# Mutating a nanobody against a RelE/ParE family toxin

The target is a bacterial type II toxin-antitoxin system toxin of the RelE/ParE family.

Target sequence: MGRKVVFRAAAERDLAKLYKDIKESRGEPTVAINYIRRIRSFCEGFAEFPERGMKRDDIRPGLRIIGFERRVAIAFTFDEERVRIGRIFYGGQDYEALLGARE

Starting nanobody, numbered sequentially along the chain: EVQLLESGGGEVQPGGSLRLSCAASGSISSKYDMSWYRQAPGKQREWVSTIWSSGRIKYAESVKGRFTISRDNAKNTLYLQMSSLRAEDTAVYYCARFDNSDDDWFPDGNYWGQGTLVTVKP

Folding the sequences together gives this model.
Amino acid sequence: MGRKVVFRAAAERDLAKLYKDIKESRGEPTVAINYIRRIRSFCEGFAEFPERGMKRDDIRPGLRIIGFERRVAIAFTFDEERVRIGRIFYGGQDYEALLGARE
Amino acid sequence: EVQLLESGGGEVQPGGSLRLSCAASGSISSKYDMSWYRQAPGKQREWVSTIWSSGRIKYAESVKGRFTISRDNAKNTLYLQMSSLRAEDTAVYYCARFDNSDDDWFPDGNYWGQGTLVTVKP
């Protein structure tokens, strides 16, 4: 039995912005929503196997970063009960700066 | 906004002990995770230990069994009890507070102290 995967409010806002950006650039809501669904499905897979990605305790304790399809970086933490998806970054976003690792 | 002030650093012989304190001007409990980090000369800052808002505690492998993190929420003070100190523990030690609320994974909610120097003589 795996951990419960929960999306923090910041991650939900990141997904909403990504949806909007893809929809506006492509003009096709179906393309945008399907991409968001694939990201969510990928994250749900962490329930059974959360020890993945690169450990970035140097940024904040327990932080892990994992890529999705070369364009998305997912920042998450986990404990014995939950996997918490904290942020979802798209494109060339400097996620280290956005998470406070760099001056 | 919170200010963090570390103290308790100094010189110690190998095998010795020190207790570091971090006095906070505000809350360190509830939605906050508290950590110790350290930075040796010429090296990148490394994580040492965290006590999460839940009370969960973890240590870096290099200090496990020798260091103990604790906090006094009523005094807004974080502690690091260091024992069996080694030369490689020489570093400036920093206290950090991380906001773990649903809305705050942004760096402007995180605070760092100025550091306290620990020197373990060779």

All structures and effects on binding here are computed rather than measured, and each verdict reflects how a predicted interface is scored.

## F98M

What happens when Phe98 in the binder's CDR3 becomes methionine?

Predicted affinity falls sharply, so the starting design remains the template, the best design so far. Phe98 rests against target Arg60 and Pro61, whereas the mutant cannot be placed reliably on the target. A flexible chain probably cannot replace the ring's flat surface.

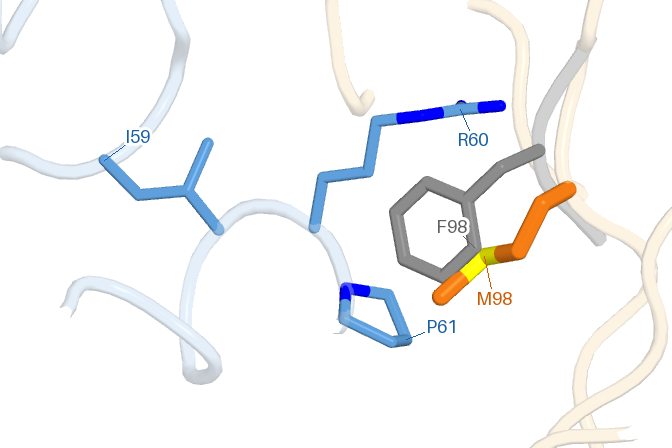
F98M near target Ile59, Arg60 and Pro61, with the old side chain gray, the new one orange and the target's residues blue. Throughout, dashed lines are the polar contacts of just the one model drawn; the text goes by what most predictions agree on, which may be fewer bonds.

## T50S + F98D

How does the binder fare with serine in CDR2 and aspartate in CDR3?

Computed binding goes far down, with no convincing bound arrangement. Binder Thr50 and Phe98 both lie against target Pro61 in the template. Both mutations remove nonpolar surface there, though their effects cannot be separated.

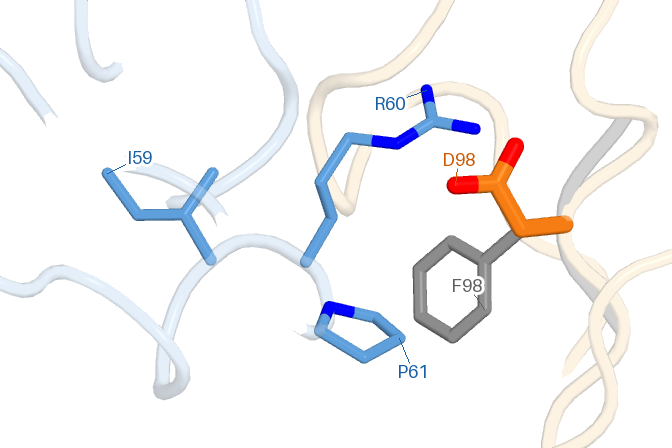
F98D laid onto the template's pose, beside target Ile59, Arg60 and Pro61.

## W52R + D99A

What follows from arginine at CDR2 position 52 and alanine at CDR3 position 99?

The pair is predicted to be severely damaging and leaves the docking uncertain. Binder Trp52 normally covers target Pro61, while binder Asp99 hydrogen-bonds to target Arg60 through its backbone. Alanine keeps that backbone, making the lost ring the likelier cause.

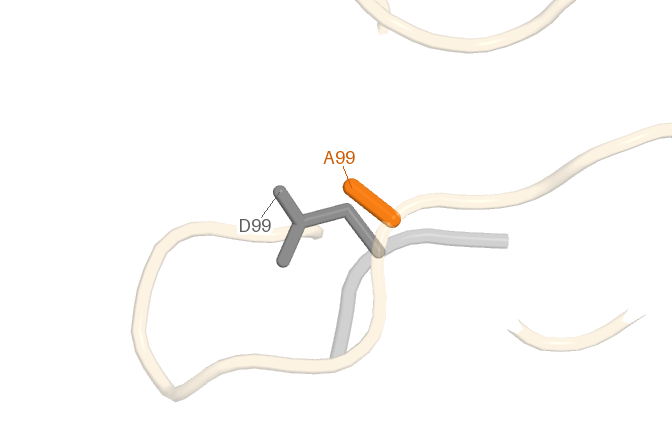
D99A, with no target residue near enough to draw.

## S35D + D103S

What if CDR1 gains an aspartate while CDR3 loses one?

This step is far inferior by the score and yields no trustworthy complex. Binder Ser35 grazes target Pro61, and binder Asp103 forms a salt bridge with target Arg13. Burying a charge near the proline could be costly, as could losing the bridge.

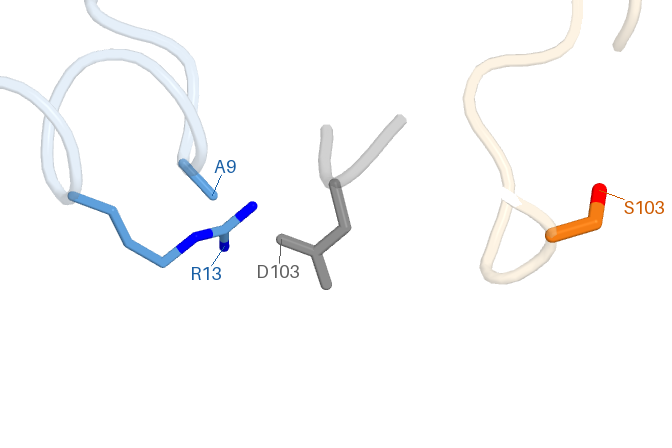
D103S laid onto the template's pose, near target Ala9 and Arg13.

## S35D + F106Y

How does the CDR1 aspartate do alongside tyrosine in CDR3?

Predicted affinity falls steeply, and no dependable pose emerges. Binder Phe106 only brushes target Arg13 and Arg87, and tyrosine adds just a hydroxyl. Suspicion rests on S35D, shared with the previous step but never tested alone.

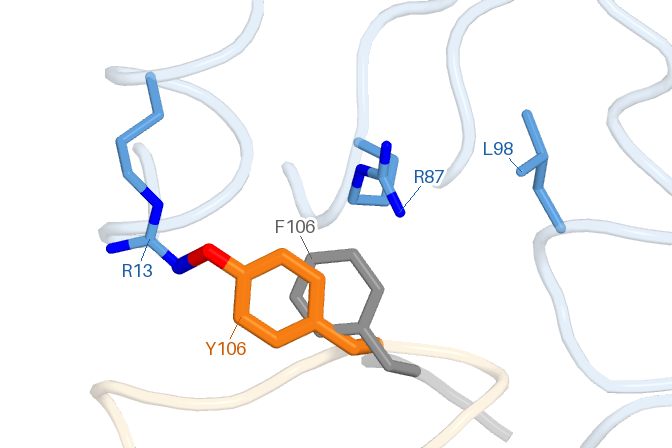
F106Y with target Arg13, Arg87 and Leu98.

## N100Y + W105E

What do tyrosine and glutamate do at these CDR3 positions?

They are predicted to impair binding greatly, leaving no credible fit. The backbone of binder Asn100 hydrogen-bonds to target Arg8, and binder Trp105 nestles among target residues including Arg60, Leu63, Ala75, Phe76 and Leu99. A smaller, charged glutamate seems poorly suited to that largely nonpolar pocket, although N100Y may contribute.

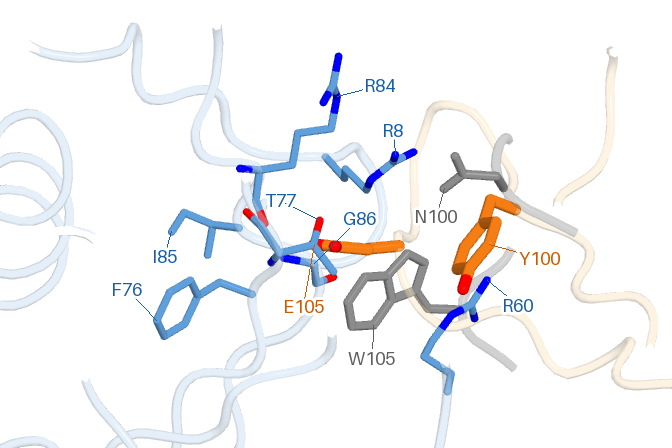
N100Y + W105E laid onto the template's pose, with target residues including Arg8, Arg60, Phe76 and Thr77.

## R56K

What comes of exchanging arginine for lysine in CDR2?

The mutation is predicted to be tolerated, but is not carried forward. Binder Arg56 skims target Phe78 and Asp79, whereas lysine forms a salt bridge with target Glu80. Binder Phe106 also settles against target Ala10. The new bridge may be too exposed to water to add much.

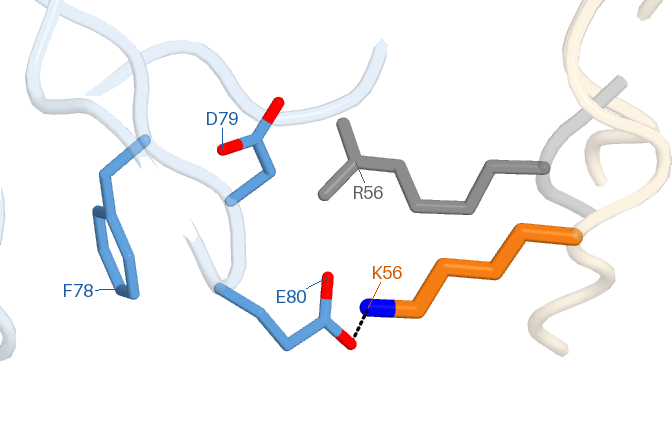
R56K beside target Phe78, Asp79 and Glu80.

## N100W + D102V

How does CDR3 respond to two hydrophobic replacements?

Computed binding goes down heavily, and the pose becomes unreliable. In the template, target Arg8 is held by the backbone of binder Asn100 and the charge of binder Asp102. Valine cannot make that salt bridge, and tryptophan may crowd the loop.

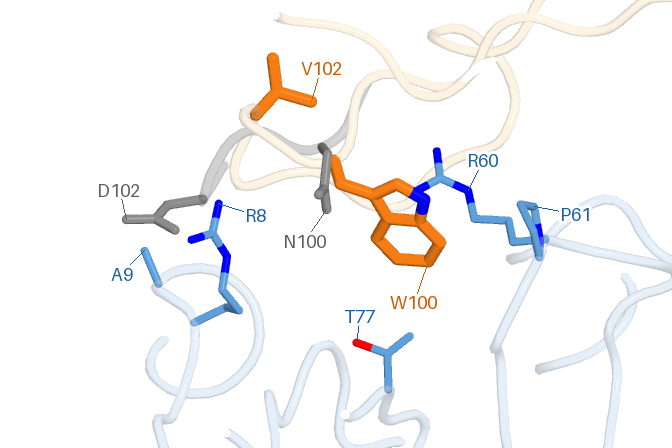
N100W + D102V with target Arg8, Ala9, Arg60, Pro61 and Thr77.

## F98Y

What does adding a hydroxyl to binder Phe98 do?

It is predicted to be highly damaging, with no well-defined complex. The ring that lies on target Arg60 and Pro61 is still present, which suggests that the site lacks either room or a partner for the hydroxyl.

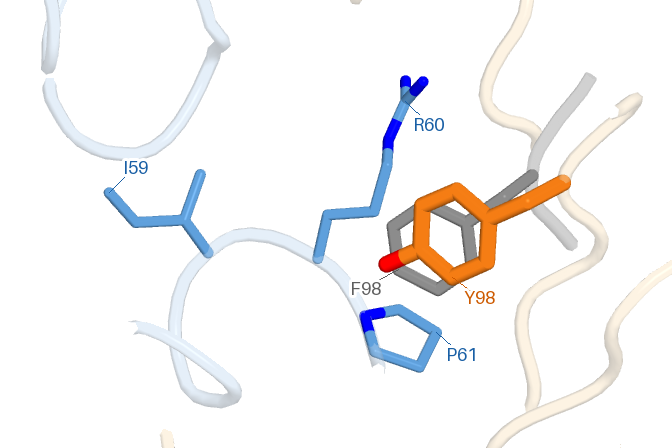
F98Y beside target Ile59, Arg60 and Pro61.

## W52I + D99Y

Where do isoleucine in CDR2 and tyrosine in CDR3 leave the binder?

Predicted affinity falls. Binder Tyr99 keeps the backbone hydrogen bond to target Arg60, but binder Ile52 loses tryptophan's hold on target Pro61, and binder Pro107 leaves target Gly100. Lost packing is a plausible explanation.

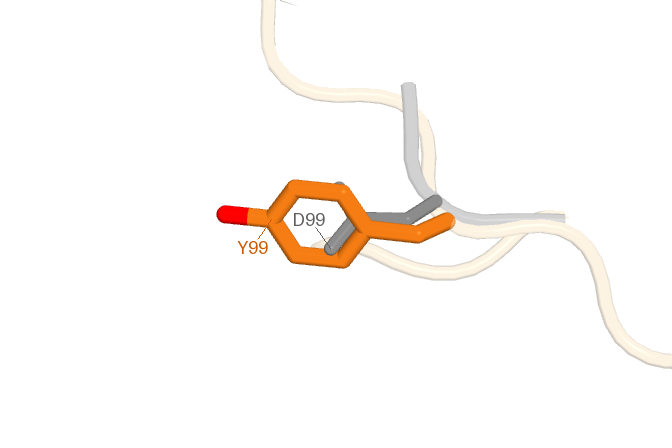
D99Y, with no target residue within drawing range.

## F98L

How does leucine compare with phenylalanine at binder position 98?

It is much inferior by the score, and its placement is unresolved. With methionine and tyrosine also disfavored, target Arg60 and Pro61 appear to need phenylalanine's particular shape as well as its hydrophobicity.

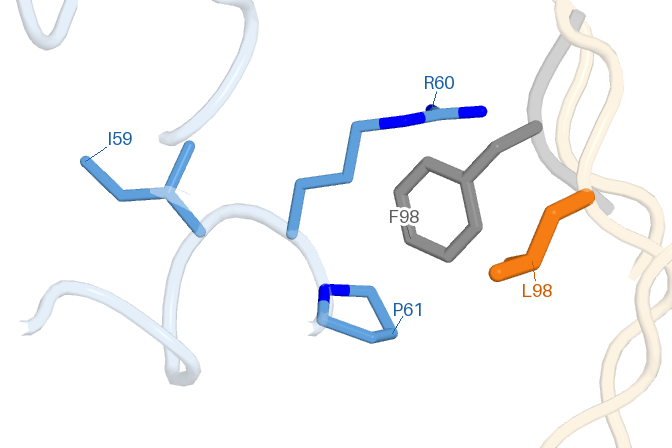
F98L near target Ile59, Arg60 and Pro61.

## F98L + D102E

What if that leucine comes with a longer acid in CDR3?

Computed binding again goes far down, without a settled pose. Glutamate keeps the charge that pairs binder Asp102 with target Arg8. F98L alone suffices for a loss this large, so little can be learned about D102E.

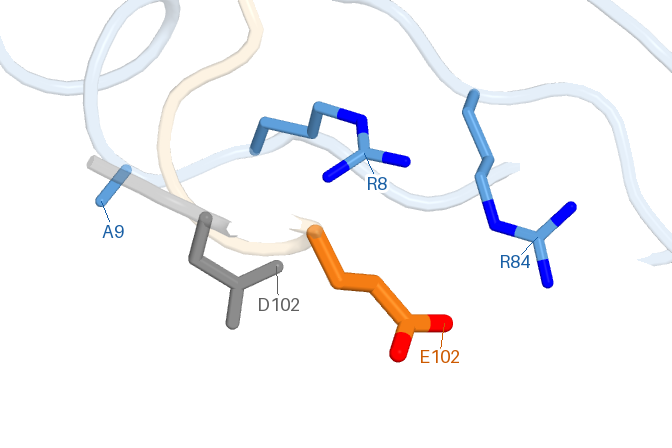
D102E laid onto the template's pose, near target Arg8, Ala9 and Arg84.

## D103G + F106R

What is the effect of glycine and arginine in CDR3?

Predicted affinity is about level, and the template stays. Binder Gly103 gives up the salt bridge to target Arg13 for glancing contacts, while binder Arg106 merely brushes target Leu98. The bridge appears dispensable unless F106R compensates, which adds to the earlier suspicion of S35D.

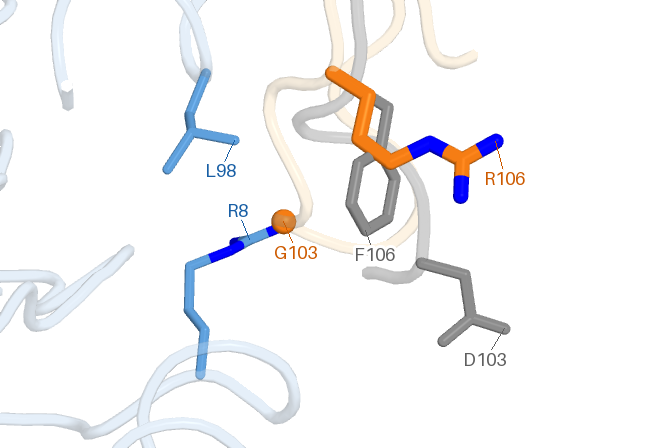
D103G + F106R near target Arg8 and Leu98, with the old binder laid onto the new pose.

## W52V

How does valine alone perform at CDR2 position 52?

It is predicted to impair binding. Like isoleucine, valine makes no lasting contact where tryptophan meets target Pro61. These short, branched side chains probably lack the reach and face of an aromatic ring.

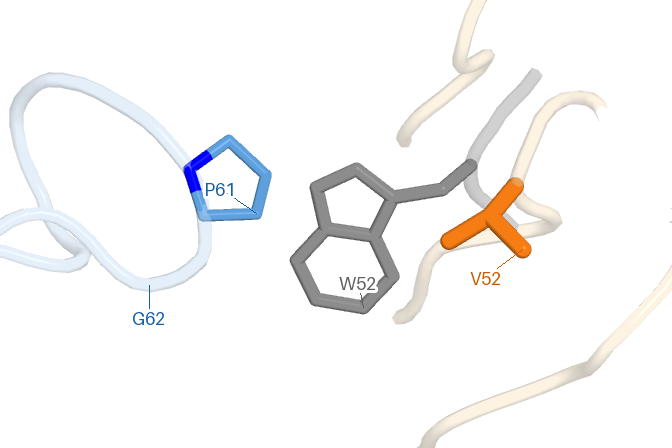
W52V beside target Pro61 and Gly62.

## R56M + P107L

What results from methionine in CDR2 and leucine in CDR3?

Computed binding hardly moves, and neither mutation is kept. Neither new residue engages the target steadily. Binder Pro107's packing against target Leu98, Leu99 and Gly100 disappears, as does binder Trp105's against target Ala75, so these contacts seem to be secondary.

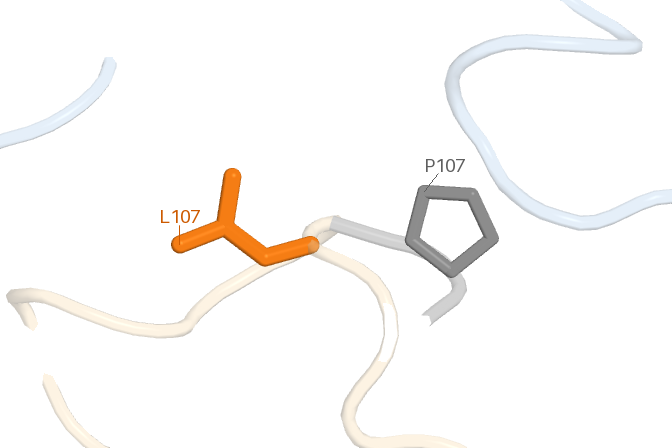
P107L, with the old binder laid onto the new pose and no target residue close enough to show.

## F106G

What happens when CDR3 position 106 loses its side chain?

Predicted affinity rises, and this becomes the template. Light contacts with target Arg13 and Arg87 give way to equally light ones with target Arg60, Leu98 and Leu99. Binder Asp102 gains a backbone hydrogen bond to target Arg8, and framework Arg45 meets target Arg102 despite their like charges. Binder Asp99 loses its bond to target Arg60, and binder Pro107 leaves target Leu99. This mixed exchange gives no clear explanation, but glycine may let the loop settle more comfortably.

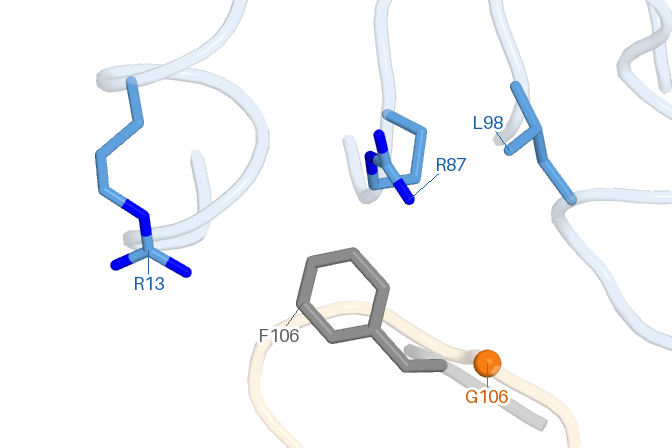
F106G with target Arg13, Arg87 and Leu98.

## K58R + N110Q

How do conservative mutations in CDR2 and CDR3 affect the new template?

Together they are predicted to improve binding, and both are carried forward. Binder Asn110 hydrogen-bonds to target Arg60, whereas the longer glutamine reaches the backbone of target Leu99. Binder position 58 has no stable contact before or after, and binder Arg45 loses its bond to target Asp58's backbone and its packing against target Arg102. The new hydrogen bond may help, but neither mutation is isolated.

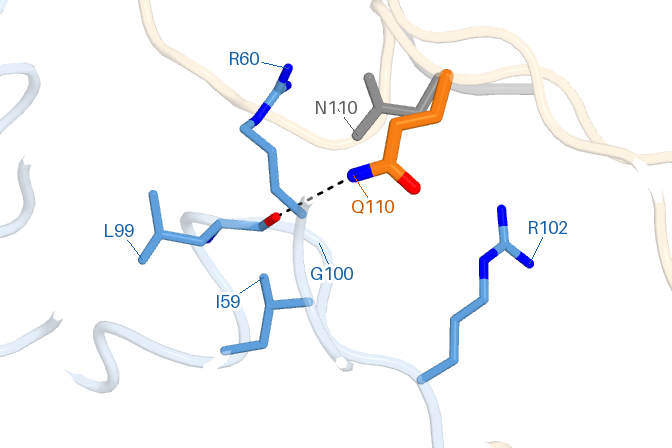
N110Q among target Ile59, Arg60, Leu99, Gly100 and Arg102.

## T50V + W52Y

What do valine and tyrosine do together in CDR2?

The pair is superior by the score and joins the template. Binder Val50 keeps threonine's contact with target Pro61, now with a wholly nonpolar side chain. Binder Tyr52 replaces tryptophan's packing with a hydrogen bond to that proline's backbone, and framework Trp47 also closes on the proline. A better enclosure of Pro61 may explain the gain, through either mutation or both.

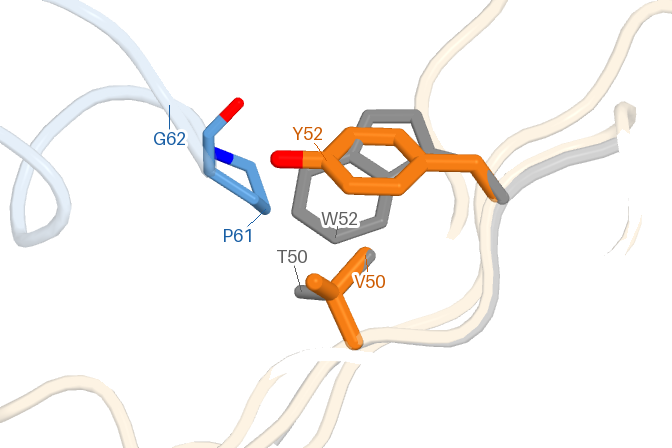
T50V + W52Y beside target Pro61 and Gly62.

## R58E + Q110H

What follows from a charge reversal in CDR2 and histidine in CDR3?

Predicted affinity falls sharply, and the template is unchanged. Binder Arg58 by now forms a salt bridge with target Asp57, which glutamate loses and probably repels. Binder His110 leans on target Gly100 instead of bonding to the backbone of target Leu99, and binder Tyr52 loses its bond to target Pro61. Any of these losses could contribute.

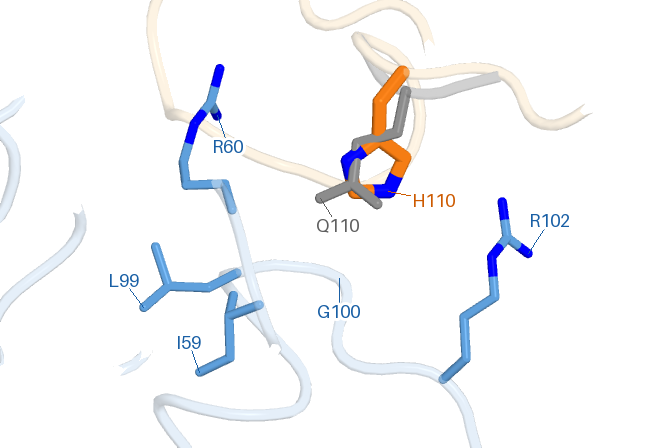
Q110H among target Ile59, Arg60, Leu99, Gly100 and Arg102.

## T50V + W52Y + K58R + F106G + N110Q

The best design carries these five mutations. Its predicted affinity is far above that of the start, and its interface is modelled with confidence.

Final sequence: EVQLLESGGGEVQPGGSLRLSCAASGSISSKYDMSWYRQAPGKQREWVSVIYSSGRIRYAESVKGRFTISRDNAKNTLYLQMSSLRAEDTAVYYCARFDNSDDDWGPDGQYWGQGTLVTVKP

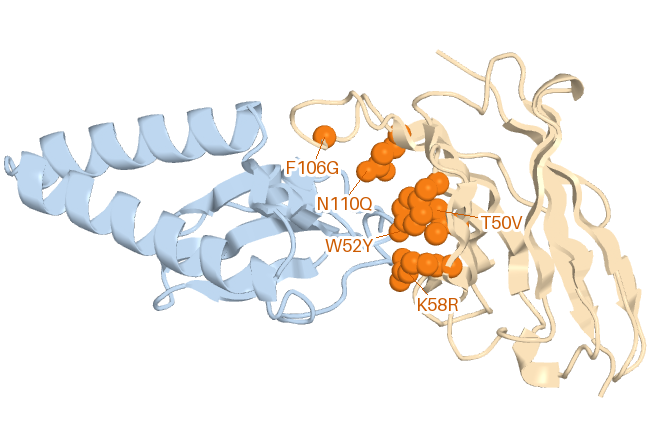
The final complex, with the target pale blue, the binder pale orange and the mutated side chains as orange spheres.

The predictions favor a binder that surrounds target Arg60 and Pro61 and fills the neighboring pocket. The clearest requirement is phenylalanine at binder position 98. Binder Trp105 fills the pocket, although it is only tested in a pair. Nonpolar Val50 and hydrogen-bonding Tyr52 in CDR2 together suit the proline, while framework Tyr37 and Trp47, never varied, cover target Asp57 and Asp58.

Around this core, the predictions favor complementary polar groups: binder Arg58 against target Asp57, binder Asp102 by target Arg8 and Arg60, and binder Gln110 at the backbone of target Leu99. Glycine is preferred at binder position 106, while positions 56, 103 and 107 appear more forgiving. The binder changes to avoid are replacing Phe98 and putting a short, branched residue at 52. On the weaker evidence of paired mutations, so are acids at 35, 58 or 105, arginine at 52, and hydrophobic replacements at 100 and 102.